The starting design is a 74-residue helical minibinder that lays its second and third helices against the C-terminal helices of its target, a cytosolic protein from Cyanobacteriota. Every structure and every effect on binding described here is computed, not measured.

Target sequence: MASPPESRPPRSQGHHPPQDHSHVHIHDPESQKRLLNRLSRIEGHIRGIKTMVEENRACPEVLVQVAAVRGALDKVARIILDEHLTECVARAANAGDIEMELAELKAALDQFL

Starting binder sequence: VSALARMLSPEENMAVLNDYLDEIFYLFALLRRPSEGERERIRAEKERAKAEFMEAARGFFEVLNEEHRRRAAQ

Predicted starting complex, target first:
């Protein structure tokens, strides 16, 4: 992996660290359930959009709802990536293959972002 | 990059990574509604943030991996 260009100004790194007493795994049943619940809400939102189209609602009104679904999917993607990062960190701390973990992170970023 | 990772706690390193992810997602969302003439700048900023995230992640993972090896060698 090539180093990034350095044209952006440096960021301030003065964050107060959060408490981190545990690692959340993407296969954790509770985390999975919460993610599925978010997806279920999105599914219902999309069905609502279908109804709006069937009713011939105004295009701008429908597009507002489409944009909301898109934003909700972005939040789902962020949660998935956060869980994956947490797992990568845990594996790196336990003699994980750093190059494999970095390659997986890069692929995930490139796939969605 | 690795020098900063060595100076930070694991919690602080994670916060740095999360700050980059926040920026990447923000720039990603901006690309859906760029003003005319801004698209290439925003795309370039997003790619820079992704690269900086990867550098920070490498530093953090290297520190974690080295700490594991040091403990295992005792």
């Amino acid at each position: 992996m090539a180093s990034p260009p350095e044209s952006r100004p440096p960021r301030s790194q003065g964050h107060h660290p959060p408490q981190d007493h545990s690692h959340v795994h993407i296969h954790d049943p509770e985390s999975q359930k919460r993610l599925l619940n978010r997806l279920s809400r999105i599914e219902g939102h999309i069905r609502g959009i279908k109804t709006m189209v069937e009713e011939n609602r105004a295009c701008p009104e429908v597009l507002v709802q489409v944009a909301a679904v898109r934003g909700a999917l972005d939040k789902v993607a962020r949660i998935i990536l956060d869980e994956h990062l947490t797992e990568c960190v845990a594996r790196a701390a336990n003699a994980g293959d750093i190059e494999m973990e970095l390659a997986e992170l890069k692929a995930a970023l490139d796939q969605f972002l | 990059v690795s020098a900063l990772a060595r100076m930070l706690s694991p919690e602080e390193n994670m916060a740095v990574l999360n700050d980059y992810l926040d920026e990447i997602f923000y720039l990603f969302a901006l690309l859906r509604r760029p003003s005319e003439g801004e698209r290439e700048r925003i795309r370039a900023e997003k790619e820079r943030a992704k690269a900086e995230f990867m550098e920070a992640a490498r530093g953090f993972f290297e520190v974690l991996n080295e700490e594991h090896r040091r403990r295992a060698a005792q």

From binder helix 2, M14, L17, L21, I24, F25 and F28 cover a hydrophobic strip that includes target V89, L85, L81 and L113. From helix 3, F53, M54, F61 and L64 cover the adjoining surface, from target L109 to A92, while N65 and H68 hydrogen-bond to the backbone where the target chain turns. Salt bridges line the edges, pairing binder D22, R32, K50 and R58 with target R78, D74, D110 and E99, respectively. This design is the first incumbent, the standing best on which each variant is built and against which it is judged.

The first variant, K50R+F61W, is predicted to be strongly deleterious. In the incumbent, binder F61 nestles among target C88, V89, A92, I98, L102 and L105, and K50 lies across L109 to reach D110. The variant cannot be placed reliably on the target, so its new contacts are unknown. Arginine keeps the charge, which makes an oversized indole the likelier culprit, but the two substitutions are not separated.

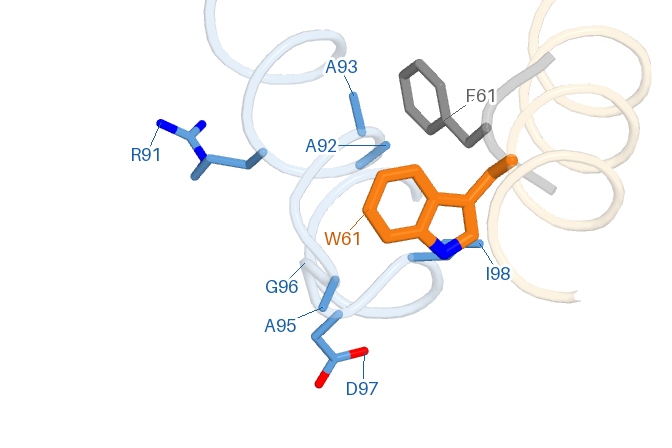
F61W laid onto the earlier pose near target A92 and I98, with the old side chain gray, the new one orange and target residues blue. These views use one predicted model apiece and draw its polar contacts as dashes; the text goes by what most predictions agree on, which may be fewer bonds.

L21Y is also predicted to be strongly deleterious. Binder L21 sits midway along helix 2, against target L81 and R78, and with tyrosine there the model finds no convincing complex. A longer, rigid side chain ending in a hydroxyl probably fits poorly in a space that suits leucine.

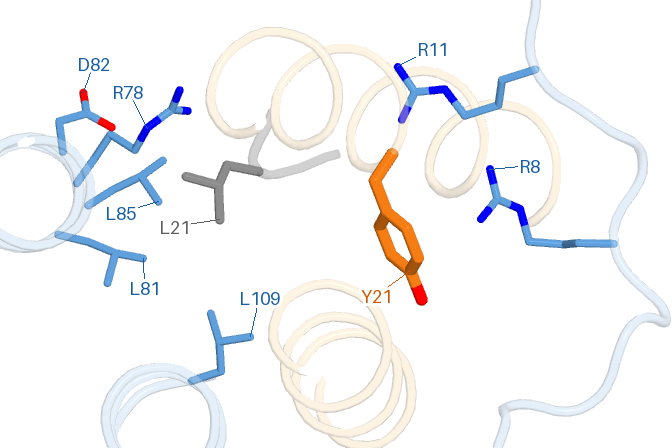
L21Y superimposed on the earlier pose, with target R78, L81, D82 and L85.

For F28W+A49E, the prediction is again strongly deleterious. Binder F28 rests against target F112 and L113, whereas A49, on helix 3, has no lasting contact with the target. The variant's placement is too uncertain to show whether extra bulk at 28 or a new charge at 49 is responsible.

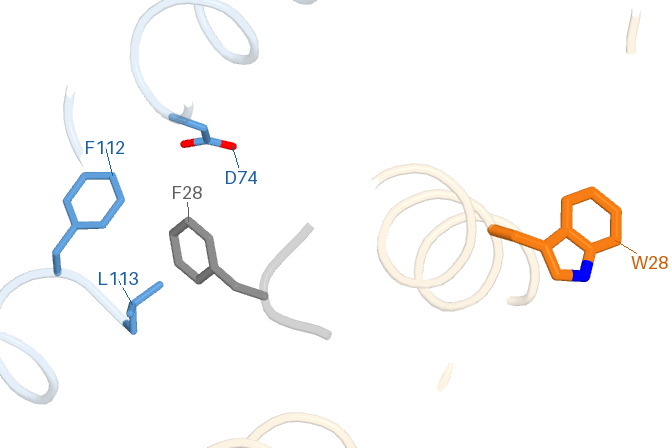
F28W laid onto the earlier pose beside target D74, F112 and L113.

V16I+Y20L is predicted to be highly deleterious. Neither of these helix 2 residues steadily touches the target in the incumbent, yet the variant loses a well-defined binding mode. The contacts do not explain this, though a change in the binder's own packing is conceivable.

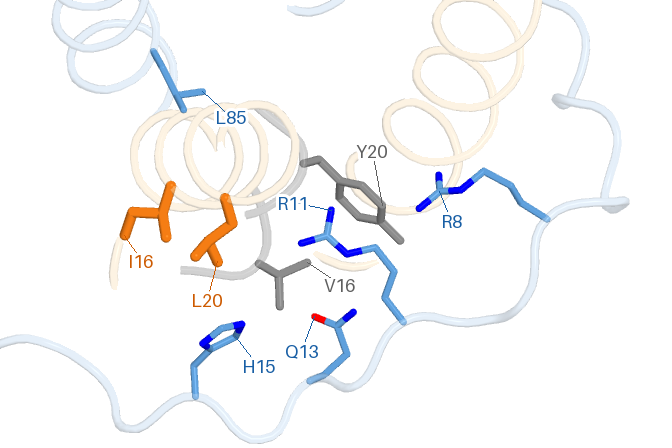
V16I and Y20L on the earlier pose, with target R8, R11, Q13, H15 and L85.

The single substitution E23Y has a large deleterious effect in the prediction. Binder E23 is another helix 2 residue without a steady target partner, and no dependable arrangement emerges for the tyrosine variant. There is no lost contact to blame.

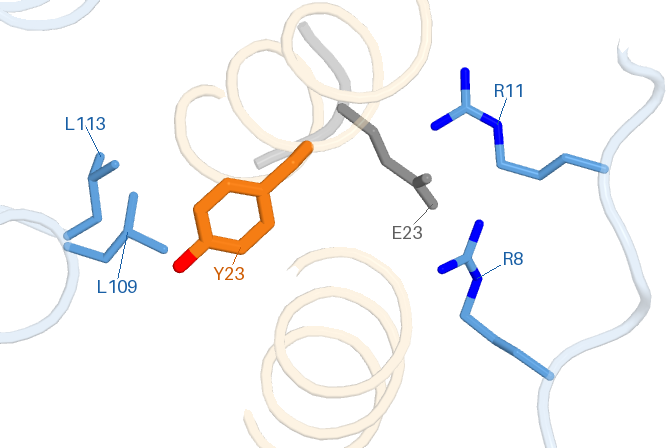
E23Y overlaid on the earlier pose, with target R8, R11, L109 and L113.

N18M+F28G is predicted to be neutral. Binder N18 only grazes target R78, D82 and L85, and methionine settles against D82. Glycine at 28 gives up the ring's contacts with target F112 and L113. A gain may offset a loss, or both may matter little; in either case the modelled complex survives here without F28. Neither substitution is kept.

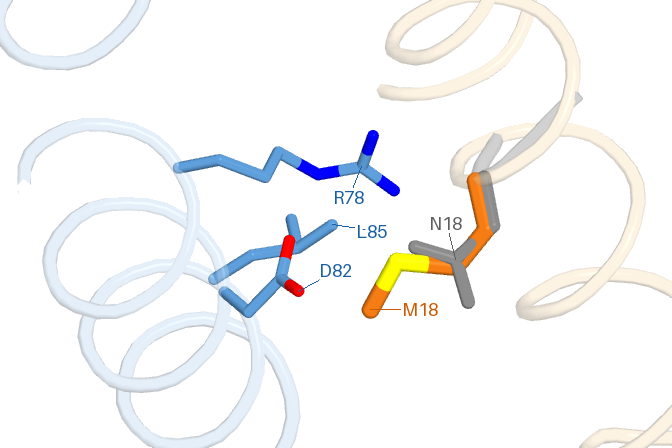
N18M beside target R78, D82 and L85.

R32Y+N65Q is predicted to be strongly deleterious. The substitutions lie at opposite ends of the interface. Binder R32 pairs with target D74 while lying against the like-charged R70, and N65 hydrogen-bonds to the backbone of target A92 and G96. Without a trustworthy model of the variant complex, this pair alone cannot tell us which end is responsible.

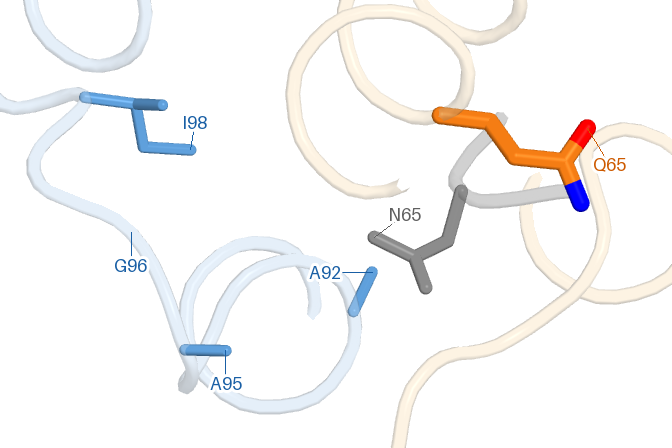
N65Q with target A92, A95, G96 and I98.

With R32Y+H68R, the predicted effect is likewise strongly deleterious. Binder H68, late in helix 3, lies along target A93, N94 and A95 and hydrogen-bonds to the A93 backbone. Where the new side chains would sit is unresolved. Suspicion falls on R32Y, shared with the previous variant, although that does not clear H68R.

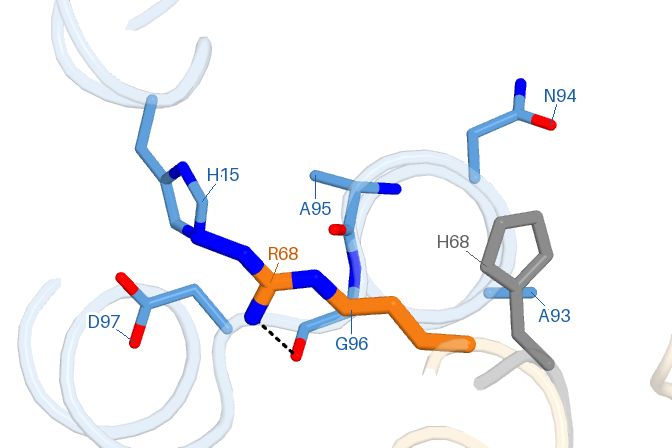
H68R near target A93, N94, A95, G96 and D97.

A51W+R58L is predicted to be severely deleterious. Binder R58 forms a salt bridge with target E99 and leans on L102, while A51 has no regular target contact. Leucine cannot keep the charge pair, and tryptophan adds considerable bulk to helix 3. Either could be why the variant has no clear docking position.

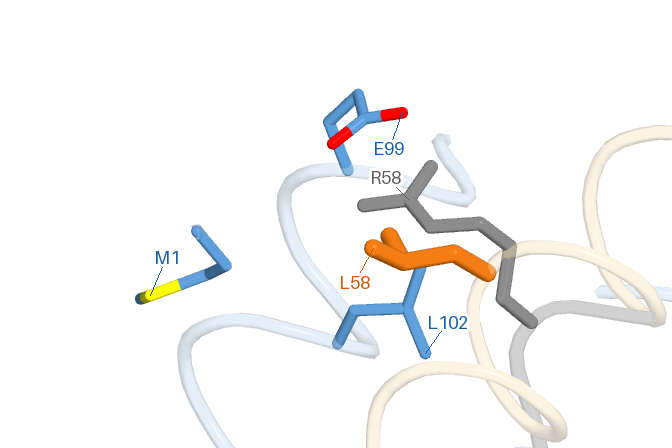
R58L laid onto the earlier pose, with target E99 and L102.

R32Y on its own is predicted to be strongly deleterious. It removes the binder's salt bridge to target D74, along with the unfavorable charge next to R70, and the complex is again poorly defined. In the starting sequence, then, this substitution is enough to account for both earlier pairs that contain it, which leaves those pairs uninformative about N65Q and H68R.

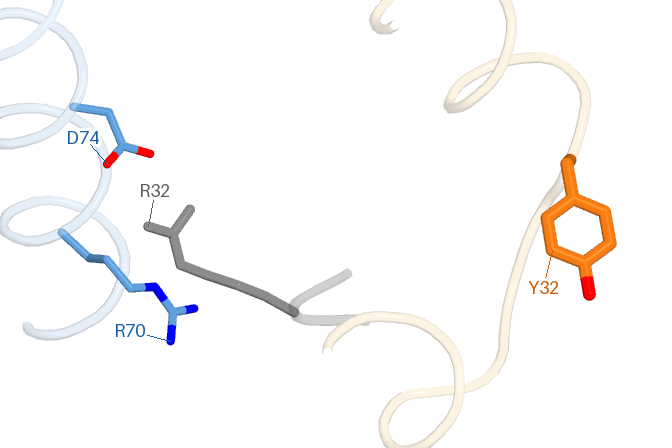
R32Y superimposed on the earlier pose beside target R70 and D74.

V16I alone is predicted to be beneficial, and the variant becomes the incumbent. Neither valine nor isoleucine at this position holds a steady contact with the target, so the interface offers no direct explanation. Isoleucine is a little larger and better suited to a helix, and may help support helix 2. The result also suggests that the trouble with V16I+Y20L comes from Y20L, alone or in combination.

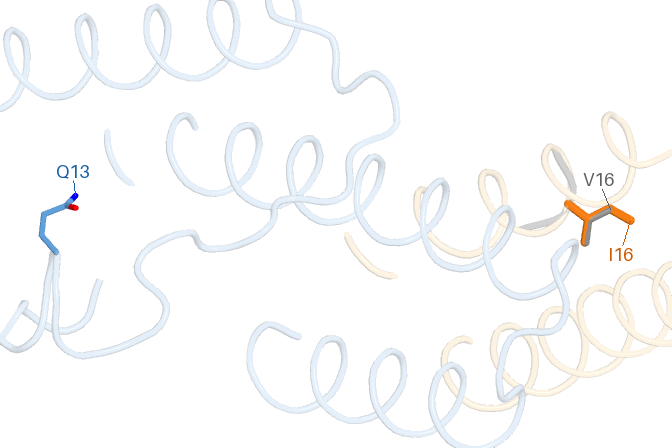
V16I with target Q13.

Built on the design carrying I16, F28H+R32Y is predicted to be strongly beneficial. In that incumbent, binder F28 touches target D74 and L113, and histidine keeps only the L113 contact. Y32 lies against target R70 and D74 and hydrogen-bonds to D74, replacing the salt bridge. Elsewhere, binder K46 stops packing against target L113.

Tyrosine plausibly suits this mixed-charge patch because it engages the aspartate without bringing a positive charge up to the arginine. That cannot be the whole explanation, since R32Y fares so badly in the starting sequence. Its effect appears to depend on H28, one helical turn away, on I16, or on both, and F28H is not tested alone. The pair is carried forward together in the new incumbent.

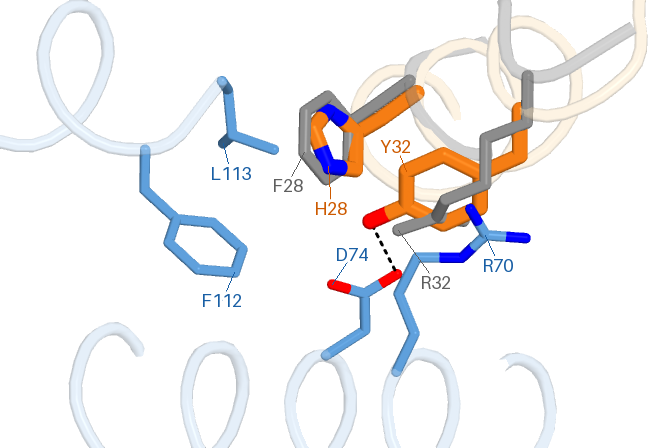
F28H and R32Y with target R70, D74, F112 and L113.

Against this incumbent, N65Q is predicted to be neutral. Glutamine, like asparagine, hydrogen-bonds to the backbone of target A92 and G96 and touches I98, although a main-chain hydrogen bond to A92 is no longer seen. The target's turn seems to accept an amide of either length, and N65 stays.

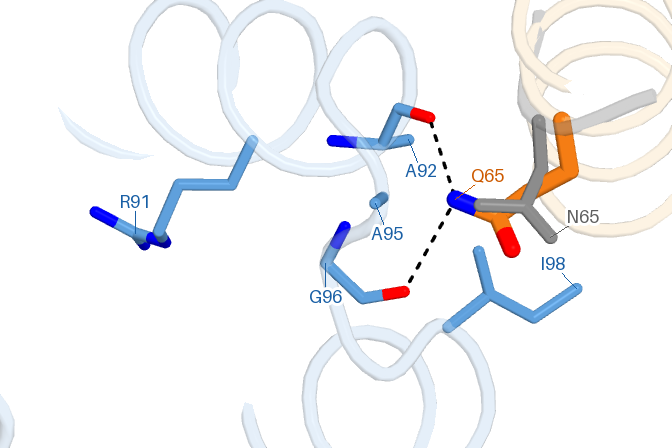
N65Q beside target R91, A92, A95, G96 and I98.

The prediction for R33K is also neutral. Binder position 33 lies in the loop after helix 2, and in this background neither arginine nor lysine engages the target consistently. The swap preserves the charge and is not retained.

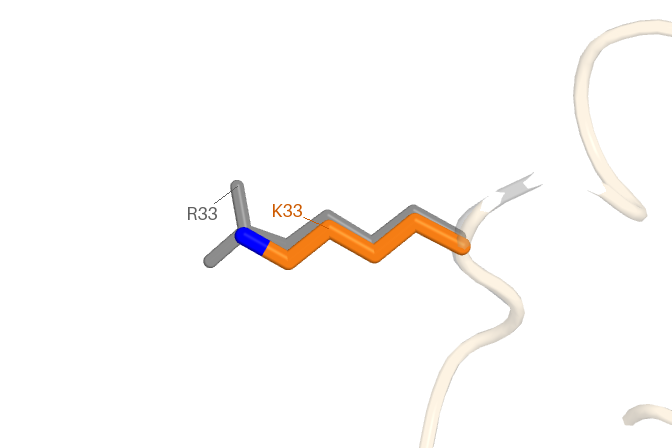
R33K, with no target residue close enough to be drawn.

E62W is predicted to be neutral as well. Binder E62, on helix 3, touches target I98, and tryptophan does the same without finding another partner. A large hydrophobic surface apparently adds little at this edge of the interface, so the incumbent stands.

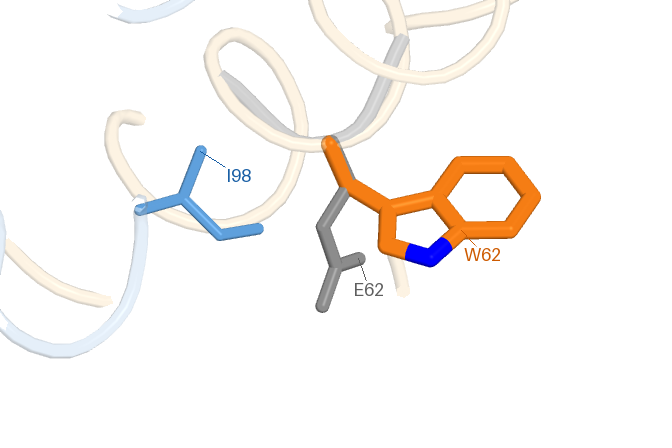
E62W next to target I98.

Combined as R33K+N65Q, the two conservative substitutions remain neutral in the prediction. Binder K33 stays clear of the target, and Q65 keeps the hydrogen bonds to the backbone of target A92 and G96. Binder K50 picks up a contact with target L113, but no overall advantage follows and the pair is set aside.

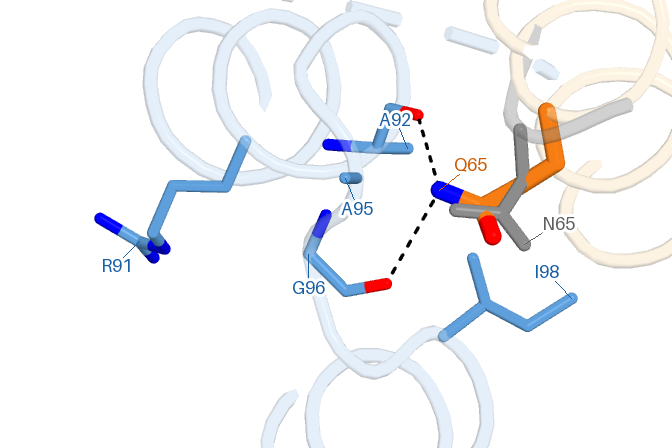
N65Q in the double variant, with target A92, G96 and I98.

K50D is predicted to be deleterious. The binder's lysine runs along target L109 and ends in a salbridge-forming amine at D110, whereas aspartate holds neither contact. It is probably too short for the first and unsuitably charged for the second. Binder F53 also loses touch with target L85. A new hydrogen bond from H28 to target D74 and renewed packing of K46 against L113 do not make up the difference.

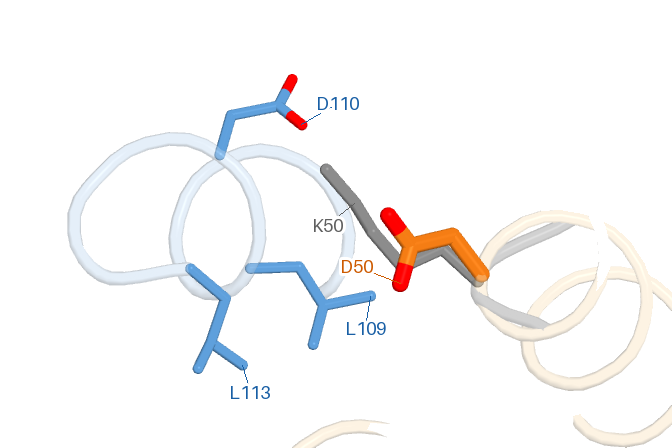
K50D with target L109, D110 and L113.

L17S is predicted to be strongly deleterious. Binder L17 meets target L85 in the hydrophobic strip, and the small, polar serine lets that contact go. The losses spread: binder Y32 no longer packs against target D74, M54 leaves L109, and N65 loses a hydrogen bond to the A92 backbone. This suggests that L17 helps seat both helices.

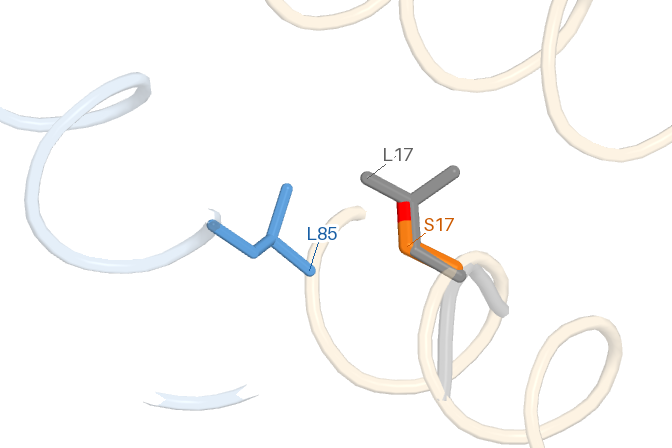
L17S beside target L85.

The best design overall is therefore V16I+F28H+R32Y, which is predicted to be a large improvement on the start and has a confidently modelled interface.

Final binder sequence: VSALARMLSPEENMAILNDYLDEIFYLHALLYRPSEGERERIRAEKERAKAEFMEAARGFFEVLNEEHRRRAAQ

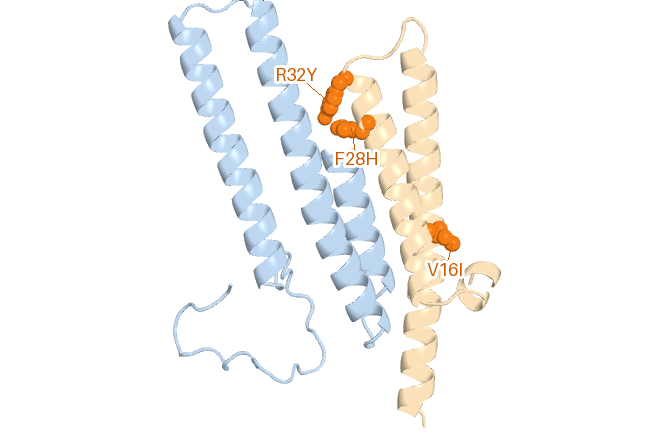
The final complex, with the target pale blue, the binder pale orange and the substituted side chains I16, H28 and Y32 as orange spheres.

What the predictions favor against this target is a continuous hydrophobic face spread over two helices. Binder M14, L17, L21, I24 and F25 cover target L81, L85, V89 and L113, while F53, M54, F60, F61 and L64 cover the surface around V89, A92, L102, L105 and L109. Single substitutions support leucine at both 17 and 21, over serine and tyrosine respectively. Phenylalanine is the safer choice at 61, although tryptophan is tested only in a pair, and the case for the other positions rests on their modelled contacts.

Around that face, the predictions favor polar groups matched to their neighbors. A long, positive side chain at binder 50 suits target L109 and D110, and aspartate there is best avoided. Binder D22 and R58 complement target R78 and E99, and an amide at 65, with H68 nearby, serves the backbone of the target's turn. Near target R70, D74 and L113, the preferred arrangement is binder H28 with Y32 in a design carrying I16, and these are best kept together, since Y32 alone is strongly disfavored. Positions 33 and 62 tolerate the substitutions tried without gaining from them. Lack of a target contact does not make a position free to change, however, so the predictions also favor leaving E23 and probably Y20 as they are.